# Side-chain replacements in a minibinder against a Saccharibacillus helix-turn-helix protein

The starting design is a 92-residue helical minibinder that lays its first two helices against its target, a helix-turn-helix conjugative transposon-like domain-containing protein from Saccharibacillus.

Target sequence: METQIAGASAPNVEFLKLLERSRAGDRSALMRVVELLEPDIAELSRGMQMERSDAMQTLRTELIGLVLRRPAEI

Starting design: MSLAERIAREAREAIRLLIRFVRRIRRYFPPRPRRRGGEETEEERRRRRRWRKILYRQARSIARTYVGKAGEEELREEEEEEEEEEEEEEEA

The two are predicted to dock like this:
């Protein structure tokens, strides 16, 4: 069961380019990153202790903030 | 910088971002009880542990899809560290 048939094991270059463009300020690329992760955000939201729409927006907001913000120094 | 080096750099940045994302959002999932000791019921403990597994399973799925196997392994290590930290808190 180790190997996934589709897209496993190697970096997704298209996604990484979108992420790079997002950090450089391309808002369309940022929206595409969020769009690509929507199914994952939906799955994560099911376990949060809040209403589904609030949970999804909270996750989007956290994700966007992390993409746009450089890691803080200690 | 070559294309390959740029891709590798971006992959490392992506997994760091994903780990920060996991650490940031886990506070929205059932936390340990604020009071010290074993105030947590057995059912609450099972739910909390179950949720941690779901969180990291989803994070590993994201890593596998977009970042690669090395990223998936880093998330396994992160989950183990969190589980170890919780066990230490339970003993305190």
């Amino acid at each position: 069961m180790e190997t996934q048939i589709a897209g496993a094991s190697a970096p997704n270059v298209e996604f990484l380019k979108l992420l790079e463009r997002s950090r450089a300020g391309d808002r369309s690329a940022l929206m595409r990153v969020v769009e690509l992760l929507e199914p994952d955000i939906a799955e994560l939201s099911r376990g949060m202790q809040m209403e589904r729409s609030d949970a999804m927006q909270t996750l989007r907001t956290e994700l966007i903030g992390l993409v746009l913000r450089r890691p803080a120094e200690i | 910088m070559s294309l390959a080096e740029r891709i590798a750099r971006e992959a490392r940045e992506a997994i760091r971002l994903l780990i920060r994302f996991v650490r940031r959002i886990r506070r929205y999932f059932p936390p340990r009880p604020r009071r010290r000791g074993g105030e947590e019921t057995e059912e609450e403990r099972r739910r909390r542990r179950r949720w941690r597994k779901i969180l990291y399973r989803q994070a590993r799925s994201i890593a596998r899809t977009y970042v690669g196997k090395a990223g998936e392994e880093e998330l396994r290590e992160e989950e183990e560290e969190e589980e170890e930290e919780e066990e230490e808190e339970e003993e305190a």

From binder helix 1, Leu17, Phe21 and Ile25 rest on a largely hydrophobic target surface, while Arg24 and Tyr28 engage target Glu62. From helix 2, Gln58 and Ile62 meet target Asp40, and Tyr66 lies against target Phe15 and Leu37.

All structures and binding effects here are computed from modelled interfaces, not measured. Each step alters the binder and is compared with the working design, the best up to that point.

## Step 1: tyrosine 66 to leucine, valine 67 to lysine

Our model suggests that these replacements hinder recognition of the target, so neither is kept. Tyr66 contacts target Asn12, Phe15 and Leu37 and forms hydrogen bonds to the backbone of Asn12 and Leu36. Leu66 retains only Phe15, and Lys67 finds no steady partner. Leucine may be too small for this site, although the lysine could also contribute.

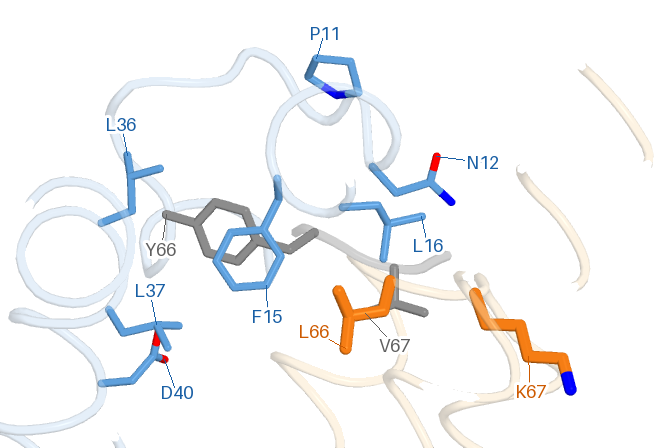
Tyrosine 66 to leucine and valine 67 to lysine near target Asn12, Phe15 and Leu37, with old side chains gray, new ones orange and target residues blue. Dashes in these pictures mark polar contacts in a single prediction; the text follows the consensus of the predictions, so the two can differ.

## Step 2: phenylalanine 29 to methionine, tyrosine 66 to phenylalanine, valine 67 to isoleucine

Under these replacements, predicted binding is essentially unaffected, and the working design stays. Phe66 loses tyrosine's hydrogen bonds but lies against target Phe15, Leu36 and Leu37, suggesting that the ring matters more than the hydroxyl. Met29 gives up target Gly47 and Met48, and Ile67 remains peripheral.

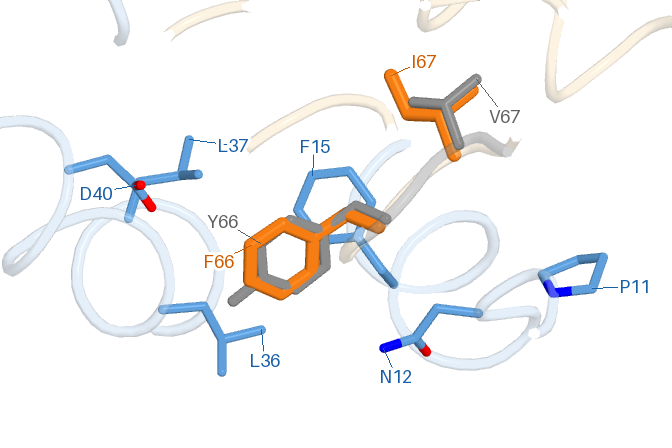
Tyrosine 66 to phenylalanine and valine 67 to isoleucine near target Pro11, Phe15 and Leu37.

## Step 3: glutamate 10 to aspartate

The aspartate variant is likely to bind about as well as the working design and is set aside. The shorter helix 1 side chain still touches target Leu16 and remains near the like-charged Glu20, but loses its salt bridge to target Arg23. That bridge appears to contribute little.

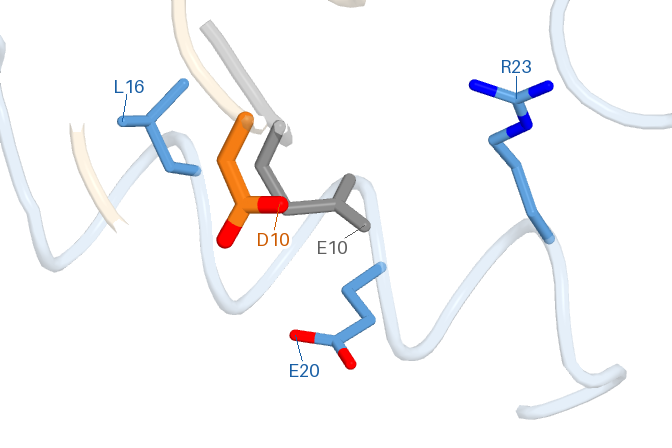
Glutamate 10 to aspartate beside target Leu16, Glu20 and Arg23.

## Step 4: phenylalanine 21 to leucine

The computed effect of this replacement on binding is a reduction, so Phe21 stays. Its ring spans target Leu59, Glu62, Leu63 and Leu66, whereas leucine reaches only Leu66. Binder Ile25 and Tyr28 also stop packing against target Glu62. This leucine-rich patch seems to need a large hydrophobic group to fill it.

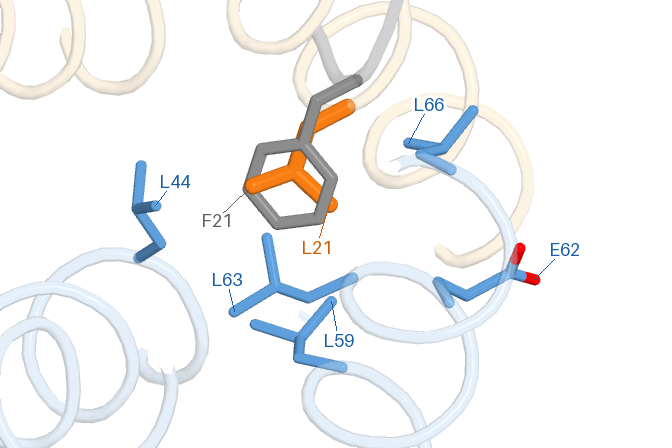
Phenylalanine 21 to leucine among target Leu59, Glu62, Leu63 and Leu66.

## Step 5: arginine 24 to glutamine, arginine 27 to histidine, isoleucine 62 to glutamate

After these replacements, the binder is expected to show a large loss in affinity, and they are discarded. The complex cannot be modelled with confidence, so the new contacts are unknown. Glutamine cannot reproduce the salt bridge from Arg24 to target Glu62, and binder position 62 becomes acidic where it previously touched target Asp40. Either could be costly; Arg27 has no steady contact to lose.

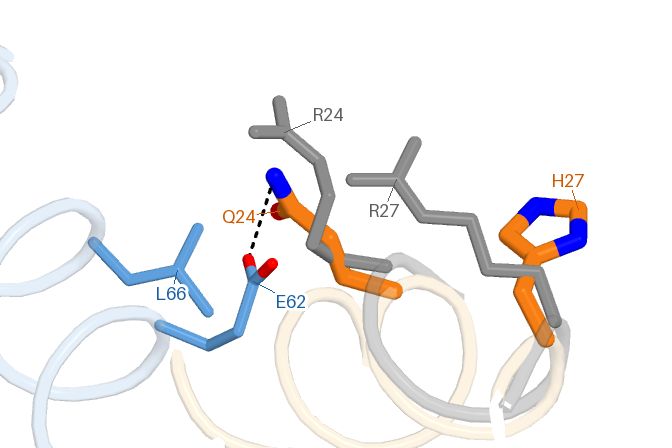
Arginine 24 to glutamine and arginine 27 to histidine near target Glu62 and Leu66.

## Step 6: phenylalanine 21 to leucine, arginine 24 to proline, arginine 64 to lysine

This variant is predicted to be a much weaker binder, with no reliable placement on the target, and is dropped. Leu21 is already unfavorable alone. Proline additionally removes the charge that pairs with target Glu62 and may distort helix 1. The effect of replacing Arg64, which touches target Ala8, cannot be separated.

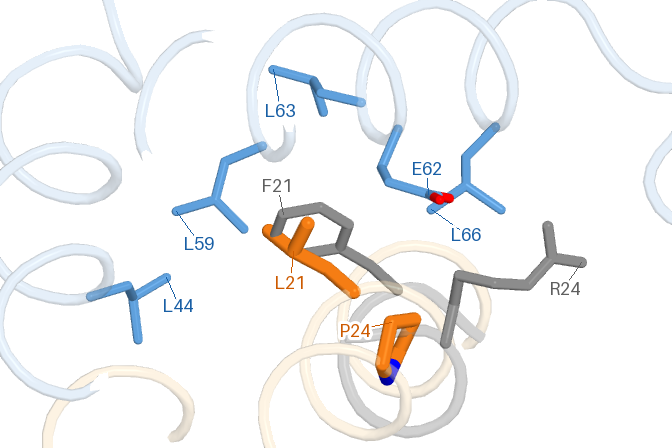
Phenylalanine 21 to leucine and arginine 24 to proline near target Leu59, Glu62 and Leu66.

## Step 7: alanine 11 to threonine, proline 30 to glutamine

Our model suggests that this pair enhances recognition of the target, and the variant becomes the working design. Thr11 touches target Pro11, as alanine does, while Gln30, in the loop after helix 1, gives up proline's contact with target Gln49. The contacts do not explain the gain, and neither replacement can be credited alone.

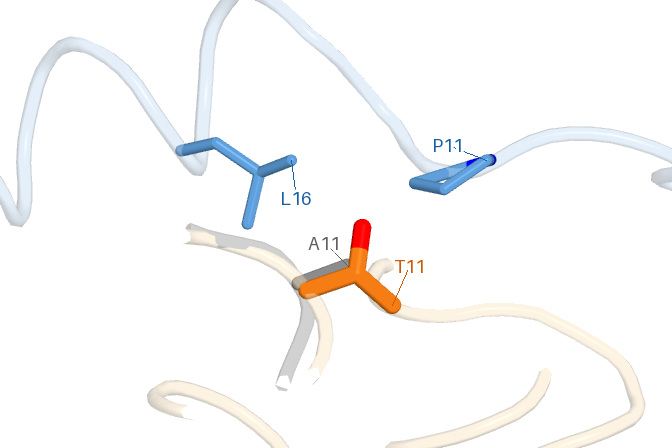
Alanine 11 to threonine beside target Pro11 and Leu16.

## Step 8: threonine 65 to arginine

With arginine at this helix 2 position, predicted binding is better, and the replacement is carried forward. Thr65 only grazes target Asn12, whereas the long, positive Arg65 forms a salt bridge with target Asp40, the probable source of the gain. Binder Gln58 and Ile62 add packing on target Asp40 and Leu37 respectively, although Tyr66 loses its hydrogen bond to target Leu36.

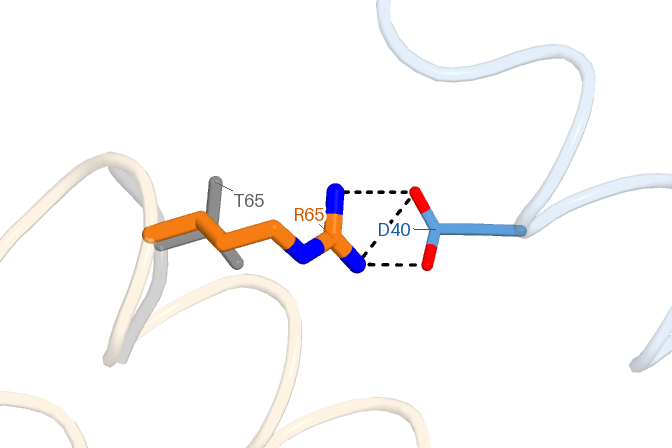
Threonine 65 to arginine beside target Asp40.

## Step 9: glutamine 58 to valine, tyrosine 66 to phenylalanine, leucine 75 to isoleucine

This variant is likely to bind about as avidly as the working design and is not adopted. Val58 loses glutamine's hydrogen bond to target Asp40 but still touches Asp40 and Leu44. Phe66 gains target Leu36, while the backbone bond to target Asn12 passes to binder Val67. Position 75, in helix 3, makes no steady contact either way.

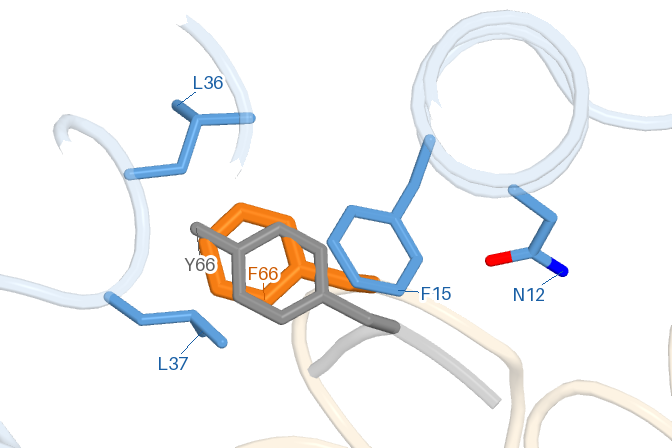
Tyrosine 66 to phenylalanine among target Asn12, Phe15, Leu36 and Leu37.

## Step 10: glutamate 10 to asparagine, arginine 32 to glutamine

The modelled effect of this pair on binding is neutral, so the working design stands. Asn10 keeps target Leu16 and sheds both the attraction to Arg23 and the repulsion from Glu20, changes that may offset each other. Gln32, in the loop, merely brushes target Gln49.

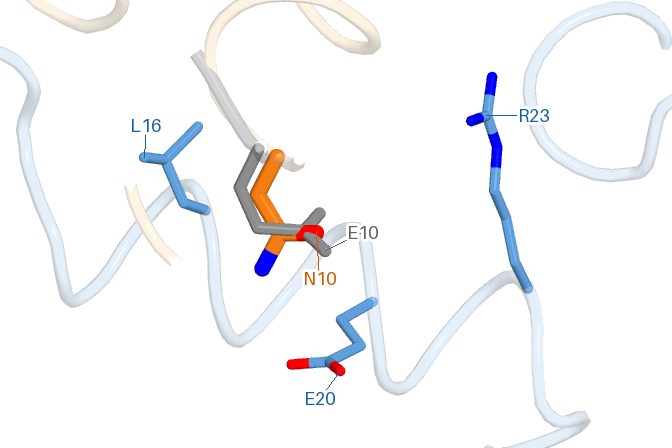
Glutamate 10 to asparagine beside target Leu16, Glu20 and Arg23.

## Step 11: threonine 11 to tyrosine, tyrosine 66 to isoleucine

After these replacements, the binder is expected to lose considerable affinity, and neither is retained. Like leucine earlier, Ile66 keeps only target Phe15, losing Asn12 and Leu37, which again points to a need for an aromatic ring. Bulky Tyr11 rests on target Leu16 and may disturb its neighbors, since binder Glu10 loses its bridge to target Arg23.

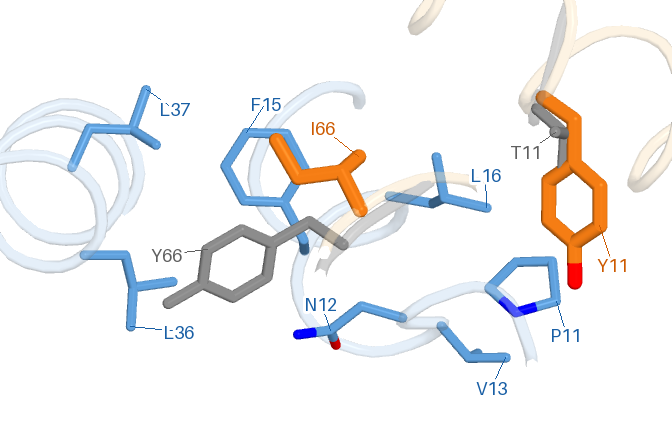
Tyrosine 66 to isoleucine and threonine 11 to tyrosine near target Asn12, Phe15, Leu16 and Leu37.

## Step 12: isoleucine 54 to leucine, glutamine 58 to valine, tyrosine 66 to phenylalanine

Set against the working design, this variant is a roughly equivalent binder in the predictions and is left behind. Leu54 lightly touches target Glu43 and Gly47, and Val58 preserves glutamine's packing without its hydrogen bond. Phe66 keeps tyrosine's contacts and adds target Leu36, so the interface changes little.

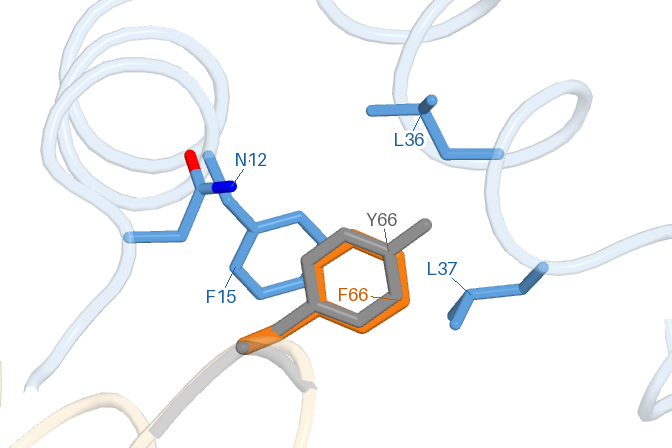
Tyrosine 66 to phenylalanine beside target Asn12, Phe15, Leu36 and Leu37.

## Step 13: arginine 20 to alanine, tryptophan 51 to asparagine, tyrosine 66 to phenylalanine

Our model suggests that these replacements enhance recognition of the target, and all are carried forward. Ala20 keeps target Leu66 but releases Pro71. Asn51 gives up tryptophan's packing on target Arg46 and forms a hydrogen bond to the backbone of Gly47. Phe66 again adds target Leu36. Because earlier Phe66 combinations are neutral, positions 20 and 51 are plausible contributors, but neither is isolated.

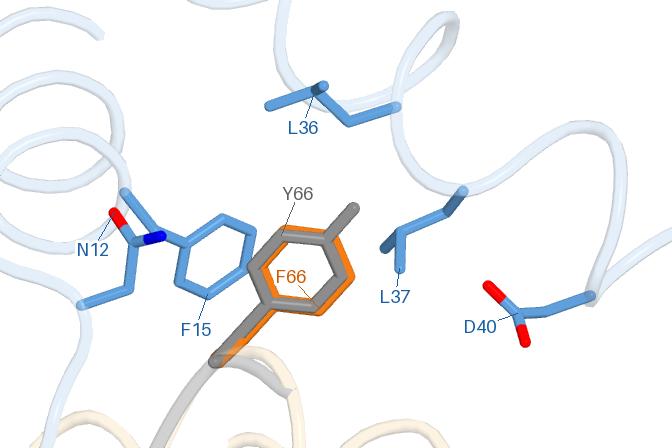
Tyrosine 66 to phenylalanine near target Phe15, Leu36, Leu37 and Asp40.

## Step 14: phenylalanine 29 to methionine, isoleucine 54 to leucine, glycine 71 to alanine

Under these replacements, computed binding is about the same, and they are not kept. Met29 holds target Leu44 and Gly47 but loses Met48, and nearby helix 1 contacts rearrange. Leu54 stays marginal, and Ala71 has no steady partner. A flexible hydrophobic side chain apparently suffices at position 29.

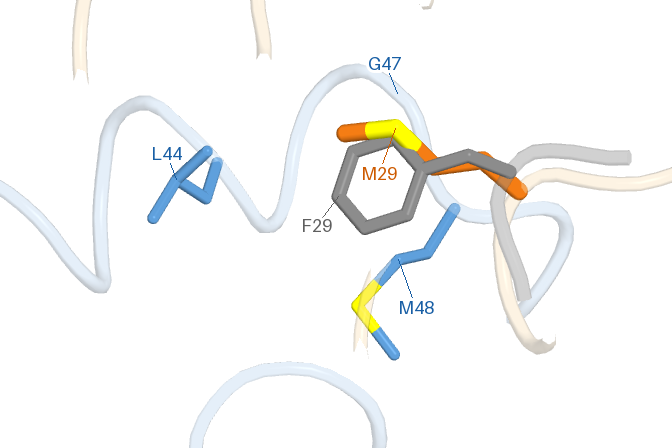
Phenylalanine 29 to methionine beside target Leu44, Gly47 and Met48.

## Step 15: alanine 20 to serine, leucine 55 to alanine, arginine 65 to threonine

This variant is likely to bind far less avidly than the working design and is rejected. Thr65 forfeits the salt bridge to target Asp40, and binder Asn51 loses its hold on target Gly47. Ser20 still touches target Leu66, and Ala55, like leucine, only skims target Leu44. Given step 8, losing arginine probably explains part of the drop, though the other replacements may add to it.

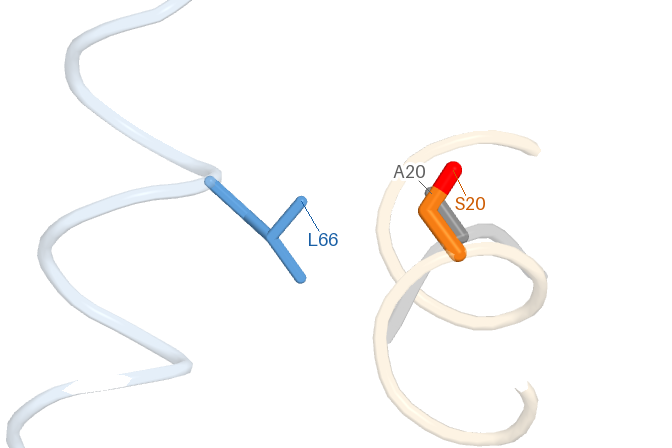
Alanine 20 to serine beside target Leu66.

## Step 16: arginine 6 to glutamate

The predicted effect of this charge reversal on binding is neutral, and Arg6 remains. Neither side chain steadily contacts the target from this early position in helix 1, which probably explains the tolerance.

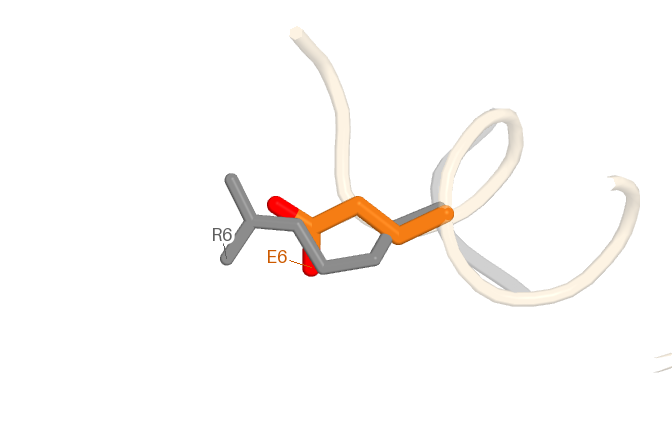
Arginine 6 to glutamate, with no target residue close enough to be drawn.

## Step 17: glutamine 58 to valine

With valine alone at this position, the binder is expected to show parity in affinity, so Gln58 stays. Valine loses the hydrogen bond to target Asp40 and the contact with Glu43, yet still packs against Asp40 and Leu44. As the earlier combinations suggest, that hydrogen bond appears dispensable.

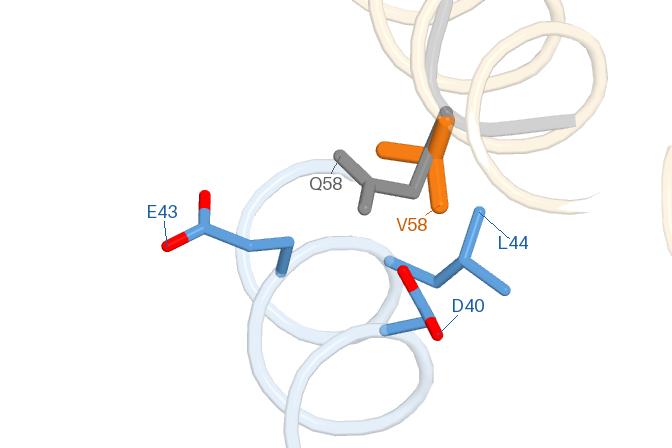
Glutamine 58 to valine beside target Asp40, Glu43 and Leu44.

## Step 18: valine 67 to isoleucine

The isoleucine variant is modelled as an equivalent binder and is not taken up. Both side chains only graze target Ala10 and Pro11, so the extra carbon seems to find little to bury.

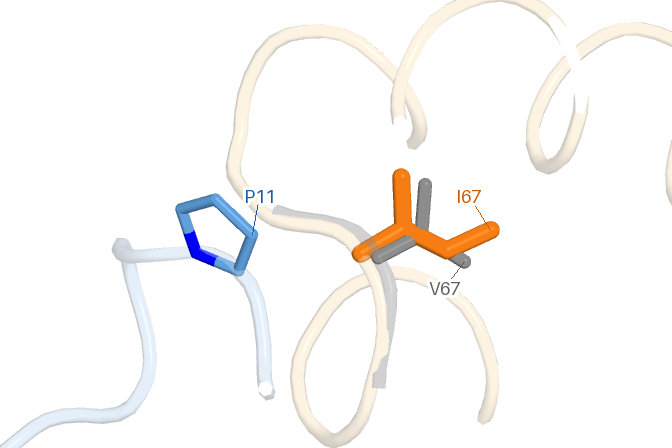
Valine 67 to isoleucine beside target Pro11.

## Step 19: phenylalanine 21 to lysine, tyrosine 28 to valine

Our model suggests that this pair severely hinders recognition of the target, and it is discarded. No trustworthy arrangement of the complex emerges. Lysine would bring a charge to the site where Phe21 covers target Leu63 and Leu66. Valine could not form the hydrogen bond from Tyr28 to target Glu62, and is probably too short to span target Met48, Met50 and Thr58. Either change could be responsible.

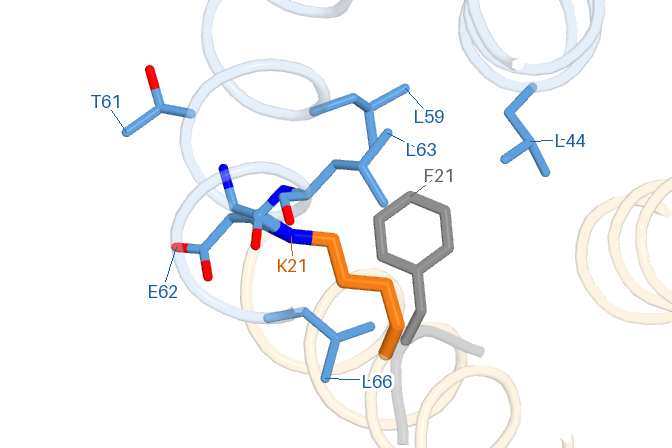
Phenylalanine 21 to lysine among target Leu59, Glu62, Leu63 and Leu66.

## The final design

The best design is the one from step 13, carrying Thr11, Ala20, Gln30, Asn51, Arg65 and Phe66. It is predicted to bind far better than the starting design, and its interface is modelled with confidence.

Final design: MSLAERIARETREAIRLLIAFVRRIRRYFQPRPRRRGGEETEEERRRRRRNRKILYRQARSIARRFVGKAGEEELREEEEEEEEEEEEEEEA

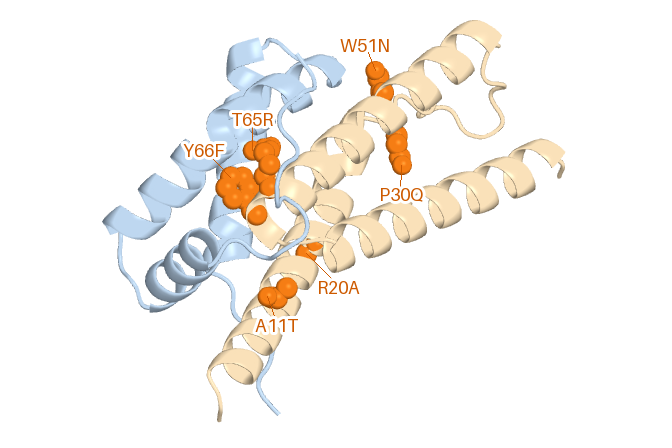
The whole final complex, with the target pale blue, the binder pale orange and side chains that differ from the start as orange spheres.

## What this target wants from a binder

The predictions favor aromatic rings on both contacting helices: Phe21 against target Leu63 and Leu66, and phenylalanine or tyrosine at binder position 66 against target Phe15 and Leu37. They also favor positive charge opposite the target's acidic residues. The clearest case is Arg65 at target Asp40; Arg24 at target Glu62 is supported only by combined replacements.

Binder Leu17 and Ile25, never varied, supply further hydrophobic packing. Tyr28 and Asn51 provide hydrogen bonds to target Glu62 and Gly47, although their individual value is untested. Binder positions 6, 10, 29, 54 and 58 tolerate the alternatives tried, as does position 67 with isoleucine.

The predictions argue against aliphatic side chains in place of the rings at binder positions 21 and 66, and against removing Arg65. Less certainly, they disfavor lysine at 21, loss of Arg24 or Tyr28, a bulky residue at 11, and an acidic residue at binder position 62 facing target Asp40.